The starting design was a 77-residue minibinder that laid two helices and the loop between them against a largely helical face of its target, the phosphocarrier protein HPr.

Target sequence: MKKQFTIQNPFGLQPSPVRHITHMAKAYPLRVSLEIEGKRYDAKSLVQLLSAEAKFGDIVTVSAEEGAAAAEVVDAIGSLLTKVGPSGPAG

Starting binder: LSYTRVIIIDKRGKEWVIDVFSDGVVISKDLSPKQKRTMAAIVNFFSEEEAKELIKDFMEYFLGSPAASVRLTRYPQ

Structure prediction before any mutation:
């Protein structure tokens, strides 16, 4: 299962959005990854997601291994990536 | 200006000392700019308990140097 999303938070993936994404991904037993500019990151790893330094307007491909909840987790993470809000620099 | 000193002993016995300032500046001997920014995010935006676990992941993922111990000391105390 794969879907693309564009980051809509003007501050990008700061620690707070990254914490929410990893929390969501860890709730599912499936492997989940983000691909940004040809690099792949484990969606369950805070360190990997922080290191991506994804910015407003970056296109993120969210993928999950096949399973009953694959579409659910991809859509849930996509919703977190496209969330628009006053999160501030910290996230 | 406050800072946190991170002291890591890896499993081979090497000591790593990384100073992380509250404004995001990082003083370290061997970290790349991206690694410094990642370390600053870990130290400045997570609790000490969470940061220690994330620093262990950092050591493995970026440096291939599993940590034996991680200590954080905040200054001024």
């Amino acid at each position: 299962m794969k879907k693309q999303f564009t980051i809509q938070n003007p501050f990008g993936l700061q620690p707070s959005p990254v914490r929410h994404i990893t929390h969501m991904a860890k709730a599912y037993p499936l492997r989940v990854s983000l691909e940004i500019e040809g690099k792949r990151y484990d969606a369950k790893s805070l360190v990997q997601l922080l290191s991506a330094e994804a910015k407003f307007g970056d296109i993120v491909t969210v993928s999950a291994e096949e399973g009953a909840a694959a579409a659910e987790v991809v859509d849930a993470i996509g919703s977190l990536l496209t969330k628009v809000g006053p999160s501030g620099p910290a996230g | 200006l406050s800072y946190t000193r991170v002291i890591i002993i890896d499993k081979r016995g090497k000591e790593w000392v990384i100073d992380v300032f509250s404004d995001g500046v990082v003083i370290s001997k061997d970290l790349s700019p991206k690694q410094k920014r990642t370390m600053a995010a870990i130290v400045n935006f997570f609790s000490e308990e969470e940061a220690k676990e994330l620093i262990k992941d950092f050591m493995e993922y970026f440096l291939g140097s599993p940590a034996a111990s991680v200590r954080l000391t905040r200054y001024p105390q």

The binder's first helix set Ala41 against HPr Leu50 and Phe45 against HPr Pro15, the loop contributed Phe46, and the second helix gathered Leu54, Asp57 and Phe62 around HPr Val47, with Tyr61 on HPr Gln48. Salt bridges joined binder Arg37 to HPr Glu53 and binder Glu50 to HPr Arg19. All structures and binding changes described here are computational predictions, not observations. Each round altered the template, meaning the best design up to that point.

The first round tried Arg37Leu, and predicted binding was much weaker. Arginine had both rested against HPr Glu53 and paired with its charge, whereas leucine only grazed it. Losing that salt bridge was the likely cost, and the starting design remained the template.

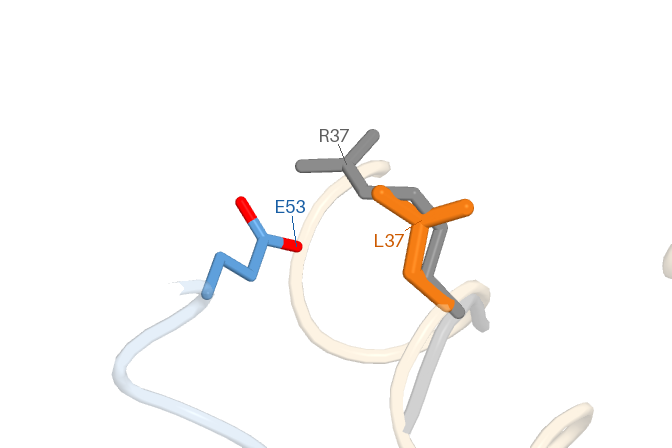
Arg37Leu beside HPr Glu53, with the old side chain gray, the new one orange and target residues blue. Dashes in these pictures mark polar contacts in a single prediction; the text goes by what most predictions agree on, which may be fewer bonds.

Round two combined Ala41Tyr, Phe46Tyr and Tyr61Lys, and the modelled interface deteriorated sharply. The original residues had covered HPr Leu50, Pro15, Arg19, Leu46 and Gln48, but the variant could not be placed reliably, so its contacts offered no explanation.

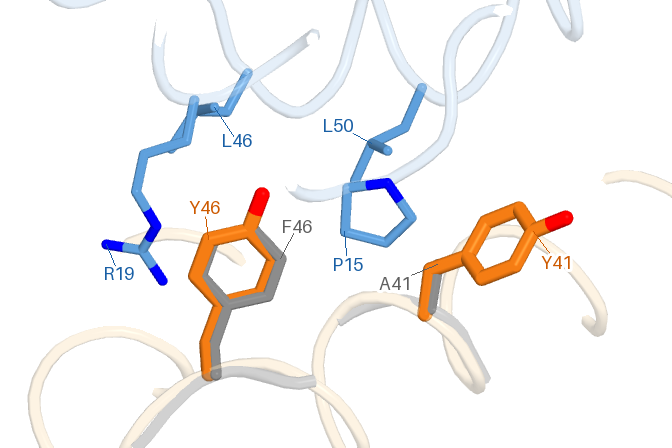
Phe46Tyr and Ala41Tyr with HPr Pro15, Arg19, Leu46 and Leu50.

Phe62Gln, in round three, was predicted to destabilize the complex. Phenylalanine had lain against HPr Val47 and Ser51. Glutamine still touched the valine and hydrogen-bonded to the serine, while binder Lys34 reached that serine's backbone and HPr Glu53. The new polar contacts apparently did not repay the loss of the ring.

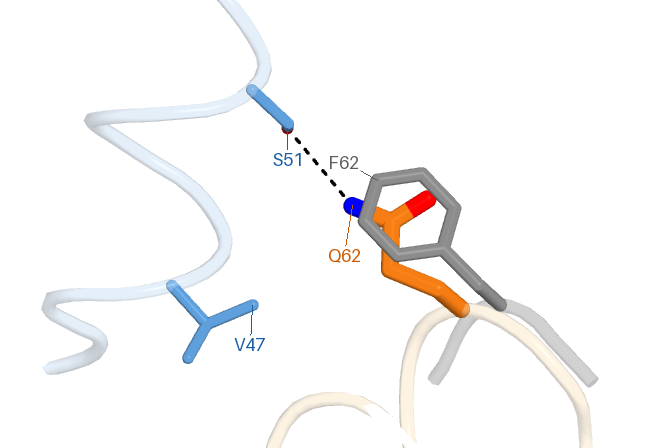
Phe62Gln next to HPr Val47 and Ser51.

Round four made Phe46Asp, Glu50Gln and Phe62Leu, with much weaker predicted binding. Aspartate took over the salt bridge to HPr Arg19 from position 50, but gave up the ring's contacts with HPr Pro15 and Leu46. Leu62 kept its predecessor's partners, while binder Ala41 and Tyr61 lost theirs. Reduced nonpolar packing was a plausible cause, though no change was isolated.

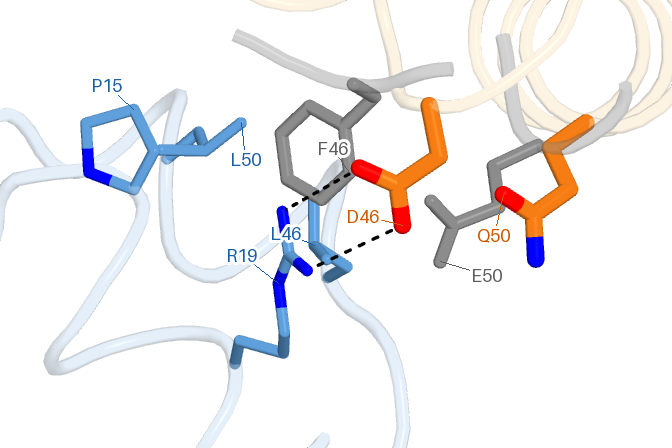
Phe46Asp and Glu50Gln with HPr Pro15, Arg19, Leu46 and Leu50.

Round five brought Ile42Leu, Phe45Asn and Phe62His. The modelled interface improved, and all three entered the template. Leu42 settled onto HPr Val47, which isoleucine had scarcely reached, Asn45 kept HPr Pro15 but released HPr Ala90, and His62 hydrogen-bonded to HPr Ser51. Binder Lys34 again engaged the target's Ser51 backbone and Glu53, while Ala41 drew away from HPr Leu50. Similar hydrogen bonds had not sufficed with Gln62, so the leucine's fit or the histidine's ring may have mattered, but the credit belonged to the set.

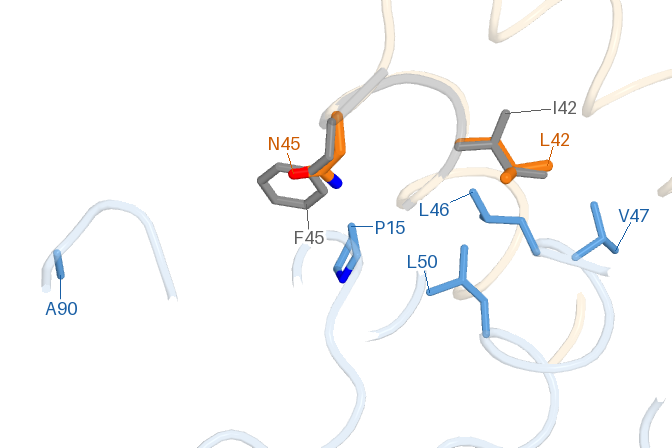
Phe45Asn and Ile42Leu with HPr Pro15, Leu46, Val47, Leu50 and Ala90.

Ser65Ala, in round six, left predicted binding about the same. Neither side chain at this loop position made lasting contact with the target, and the change was not kept.

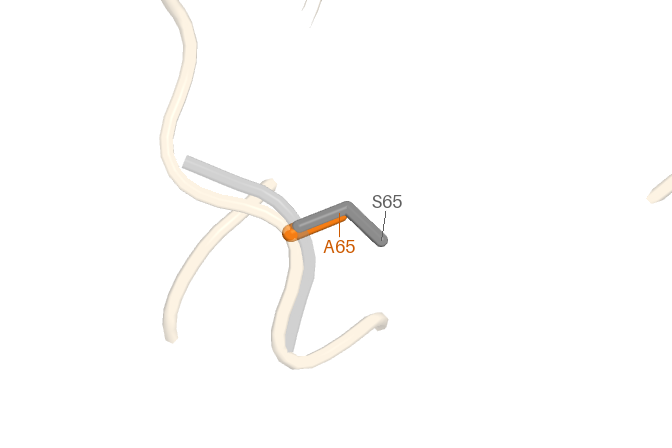
Ser65Ala, with no target residue near enough to draw.

In round seven, Tyr61Phe was predicted to destabilize the complex severely. The ring still lay on HPr Gln48, but the neighbouring binder His62 lost its hydrogen bond to HPr Ser51. The tyrosine hydroxyl may have helped position this part of the second helix, although it had no evident bonding partner of its own.

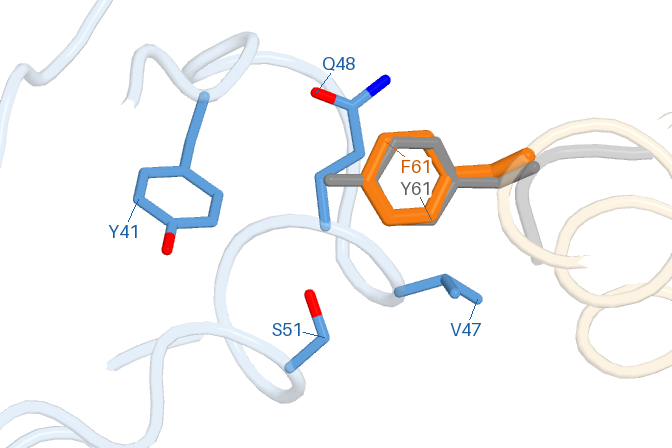
Tyr61Phe among HPr Tyr41, Val47, Gln48 and Ser51.

Round eight tested Thr38Val, and predicted binding was stronger, so the valine was carried forward. Threonine had only brushed the target from the first helix. Valine nestled against HPr Leu50 and Ser51, and binder Tyr61 gained contact with HPr Val47. Exchanging a hydroxyl for a methyl at nearly constant size probably suited the nonpolar surface of the target leucine.

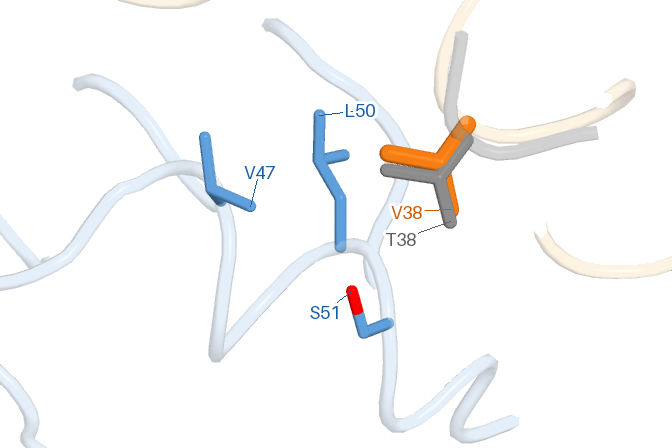
Thr38Val facing HPr Val47, Leu50 and Ser51.

With Ala41Leu, Glu50Leu and Leu54Ser in round nine, the modelled interface neither improved nor deteriorated appreciably, and the template stood. Leu41 reached HPr Pro15 and Leu50, and the leucine at binder position 50 replaced the salt bridge with packing against HPr Arg19 and Leu46. Ser54 largely withdrew from HPr Leu46 and Val47, so gains and losses may have cancelled.

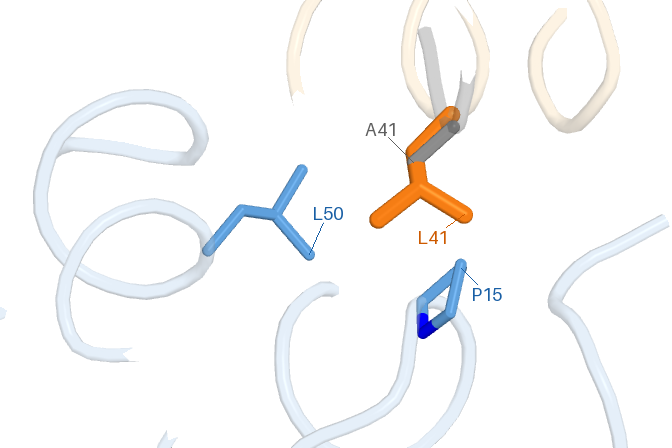
Ala41Leu beside HPr Pro15 and Leu50.

Tyr61Arg followed in round ten and made predicted binding far weaker. Arginine formed a salt bridge with HPr Asp42 but abandoned HPr Val47 and Gln48, and the bond from binder His62 to HPr Ser51 disappeared again. A new charge pair seemed a poor substitute for the tyrosine's fit.

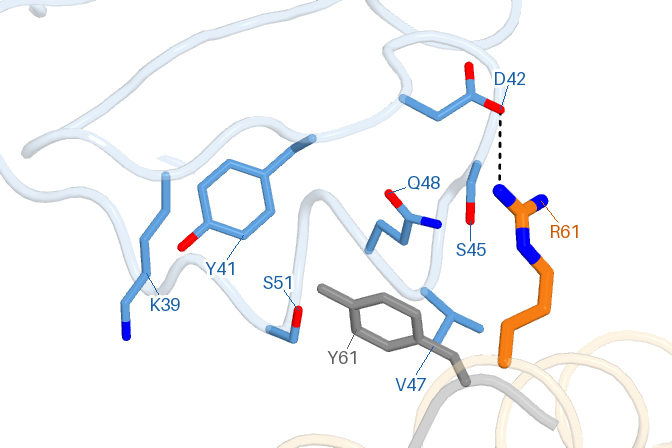
Tyr61Arg with target residues including Asp42, Val47, Gln48 and Ser51.

Round eleven joined Phe46Glu, Leu54Val and Tyr61Thr, which were predicted to destabilize the complex greatly. No trustworthy arrangement emerged. Each change removed nonpolar surface that had faced HPr Leu46 or Val47, which suggested a cause without singling one out.

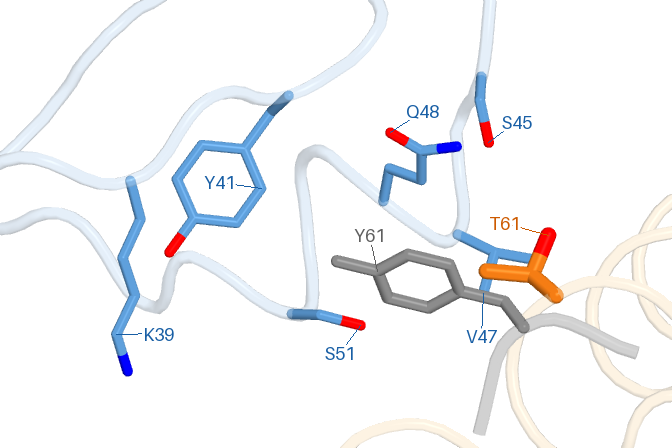
Tyr61Thr with target residues including Val47, Gln48 and Ser51.

After Leu54Tyr in round twelve, predicted binding was essentially unchanged, and leucine stayed. Tyrosine held on to HPr Leu46, but both it and binder Tyr61 lost HPr Val47. The position appeared to tolerate a larger side chain without profiting from it.

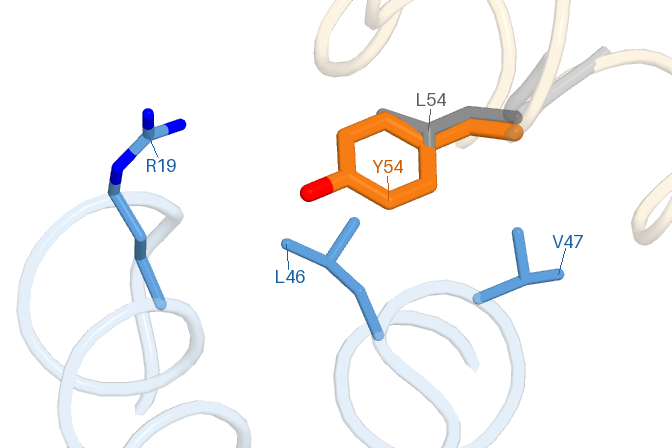
Leu54Tyr near HPr Arg19, Leu46 and Val47.

Round thirteen made the reversion Asn45Phe, which had little effect on predicted binding and was not retained. Phenylalanine touched HPr Pro15, as asparagine had, and recovered HPr Ala90. This suggested that the gain in round five owed more to position 42, position 62 or both.

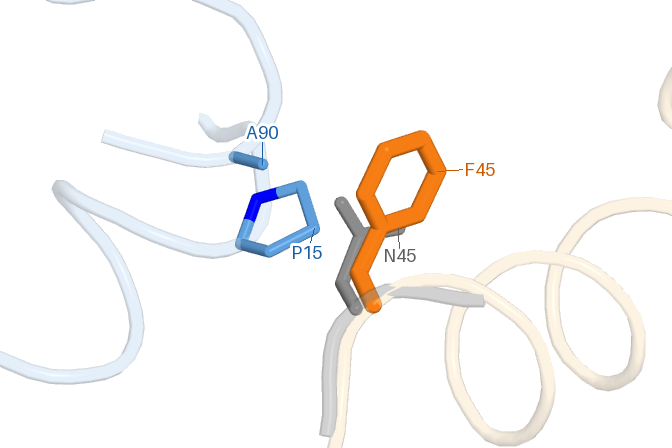
Asn45Phe with HPr Pro15 and Ala90.

Glu50Gln, Phe58Tyr and Tyr61Met came in round fourteen, and the modelled interface deteriorated badly. The changes removed the charge paired with HPr Arg19 and altered two aromatic residues on HPr Val47. With the binder's placement uncertain, the damage could not be traced to particular contacts.

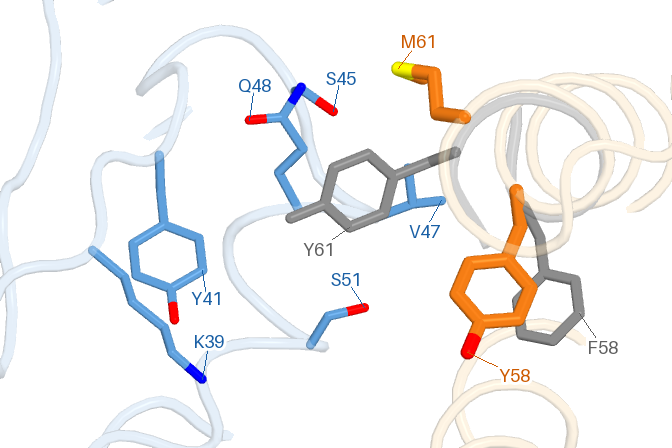
Tyr61Met and Phe58Tyr with target residues including Val47, Gln48 and Ser51.

Round fifteen introduced Leu42Phe, Phe46Trp and His62Tyr, and predicted binding was far weaker. All three enlarged side chains that already met the target, at HPr Val47, the Pro15 patch and Ser51 respectively. Crowding was possible, but there was no dependable structure to confirm it.

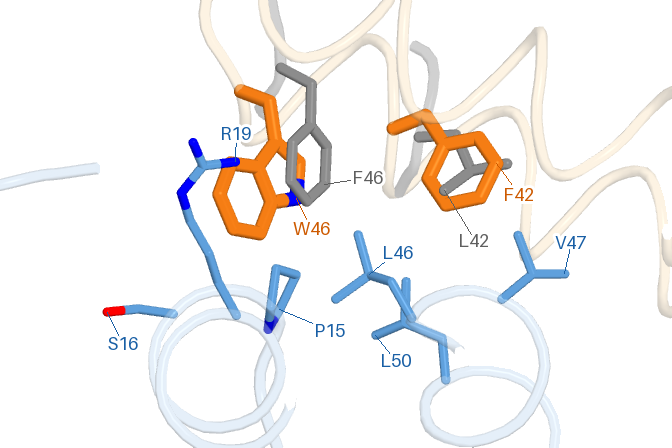
Phe46Trp and Leu42Phe with target residues including Pro15, Arg19, Leu46 and Val47.

In round sixteen, Lys34Leu, Arg37Lys and Tyr61Asn were predicted to destabilize the complex substantially. The template's Lys34 and Arg37 had both engaged HPr Glu53, and its Tyr61 had covered HPr Val47 and Gln48. The new contacts could not be assigned, though the earlier single changes made the loss of tyrosine a suspect.

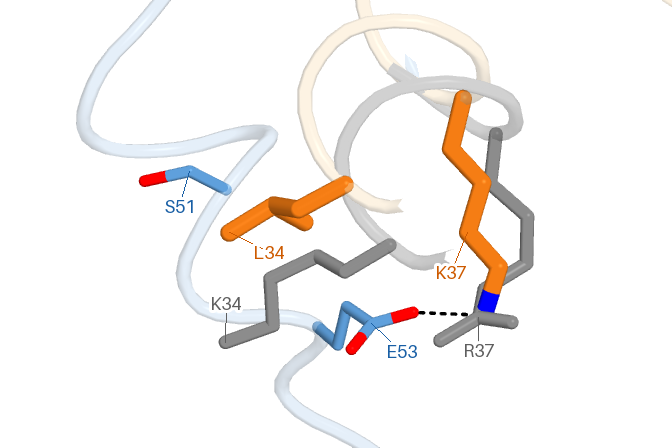
Lys34Leu and Arg37Lys beside HPr Ser51 and Glu53.

Round seventeen tried Lys34Arg, Arg37Ala and Leu42Arg, giving much weaker predicted binding. The variant found no convincing position on the target. Alanine could not pair with HPr Glu53, and arginine put a charge where leucine had met HPr Val47, so either could have contributed.

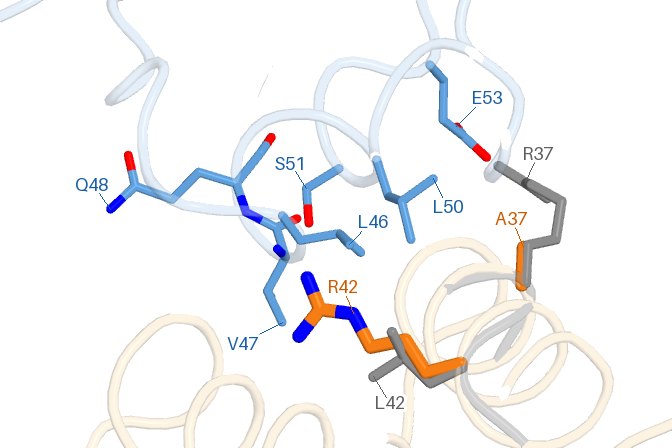
Leu42Arg and Arg37Ala, overlaid on the template's pose, with target residues including Val47, Leu50 and Glu53.

With Val38Ile, Leu54Glu and Tyr61Gly in round eighteen, the modelled interface deteriorated steeply. Ile38 kept HPr Ser51 but lost HPr Leu50, which binder Ala41 picked up. Glu54 retained only HPr Leu46, and Gly61 made no persistent contact. Binder Asp57 also left HPr Val47 and His62 lost its hydrogen bond, suggesting that the second helix had loosened.

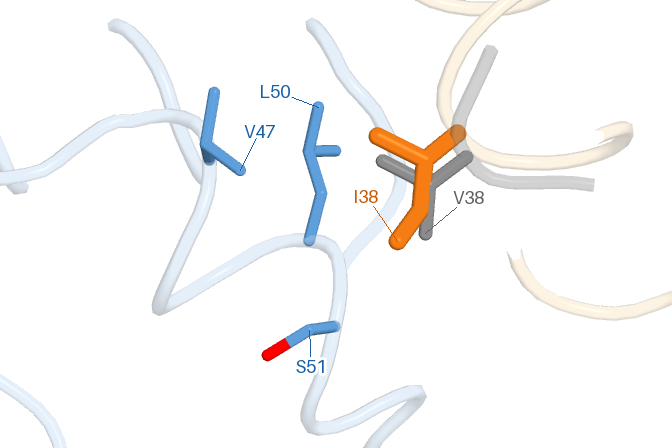
Val38Ile facing HPr Val47, Leu50 and Ser51.

The best design was therefore the template from round eight, carrying Thr38Val, Ile42Leu, Phe45Asn and Phe62His. Its interface was modelled with confidence, and its predicted binding was far stronger than that of the starting design.

Final binder: LSYTRVIIIDKRGKEWVIDVFSDGVVISKDLSPKQKRVMAALVNNFSEEEAKELIKDFMEYHLGSPAASVRLTRYPQ

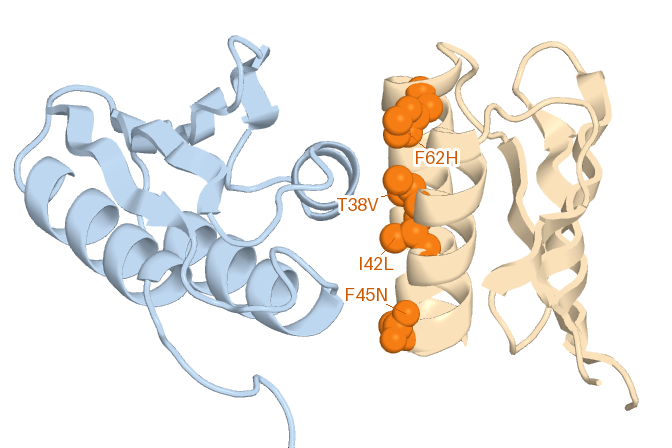
The final complex, with HPr pale blue, the binder pale orange and side chains that differ from the start as orange spheres.

Against this target, the predictions favored closely fitted nonpolar cover for HPr Leu46, Val47 and Leu50. On the binder that meant modest aliphatic residues at 38 and 42, supported by Phe46, Leu54 and Phe58, although the two phenylalanines were only ever changed in combinations. Position 61 called for tyrosine, with even phenylalanine falling well short. Around this core, the preferred polar contacts were binder Arg37 paired with HPr Glu53, and His62 and Lys34 hydrogen-bonded to HPr Ser51. Binder positions 45, 54 and 65 allowed some freedom, and the Glu50 salt bridge could be spared in one variant that added packing. The predictions argued against removing the charge at 37, enlarging several contact residues at once, or trading aromatic packing for a new salt bridge.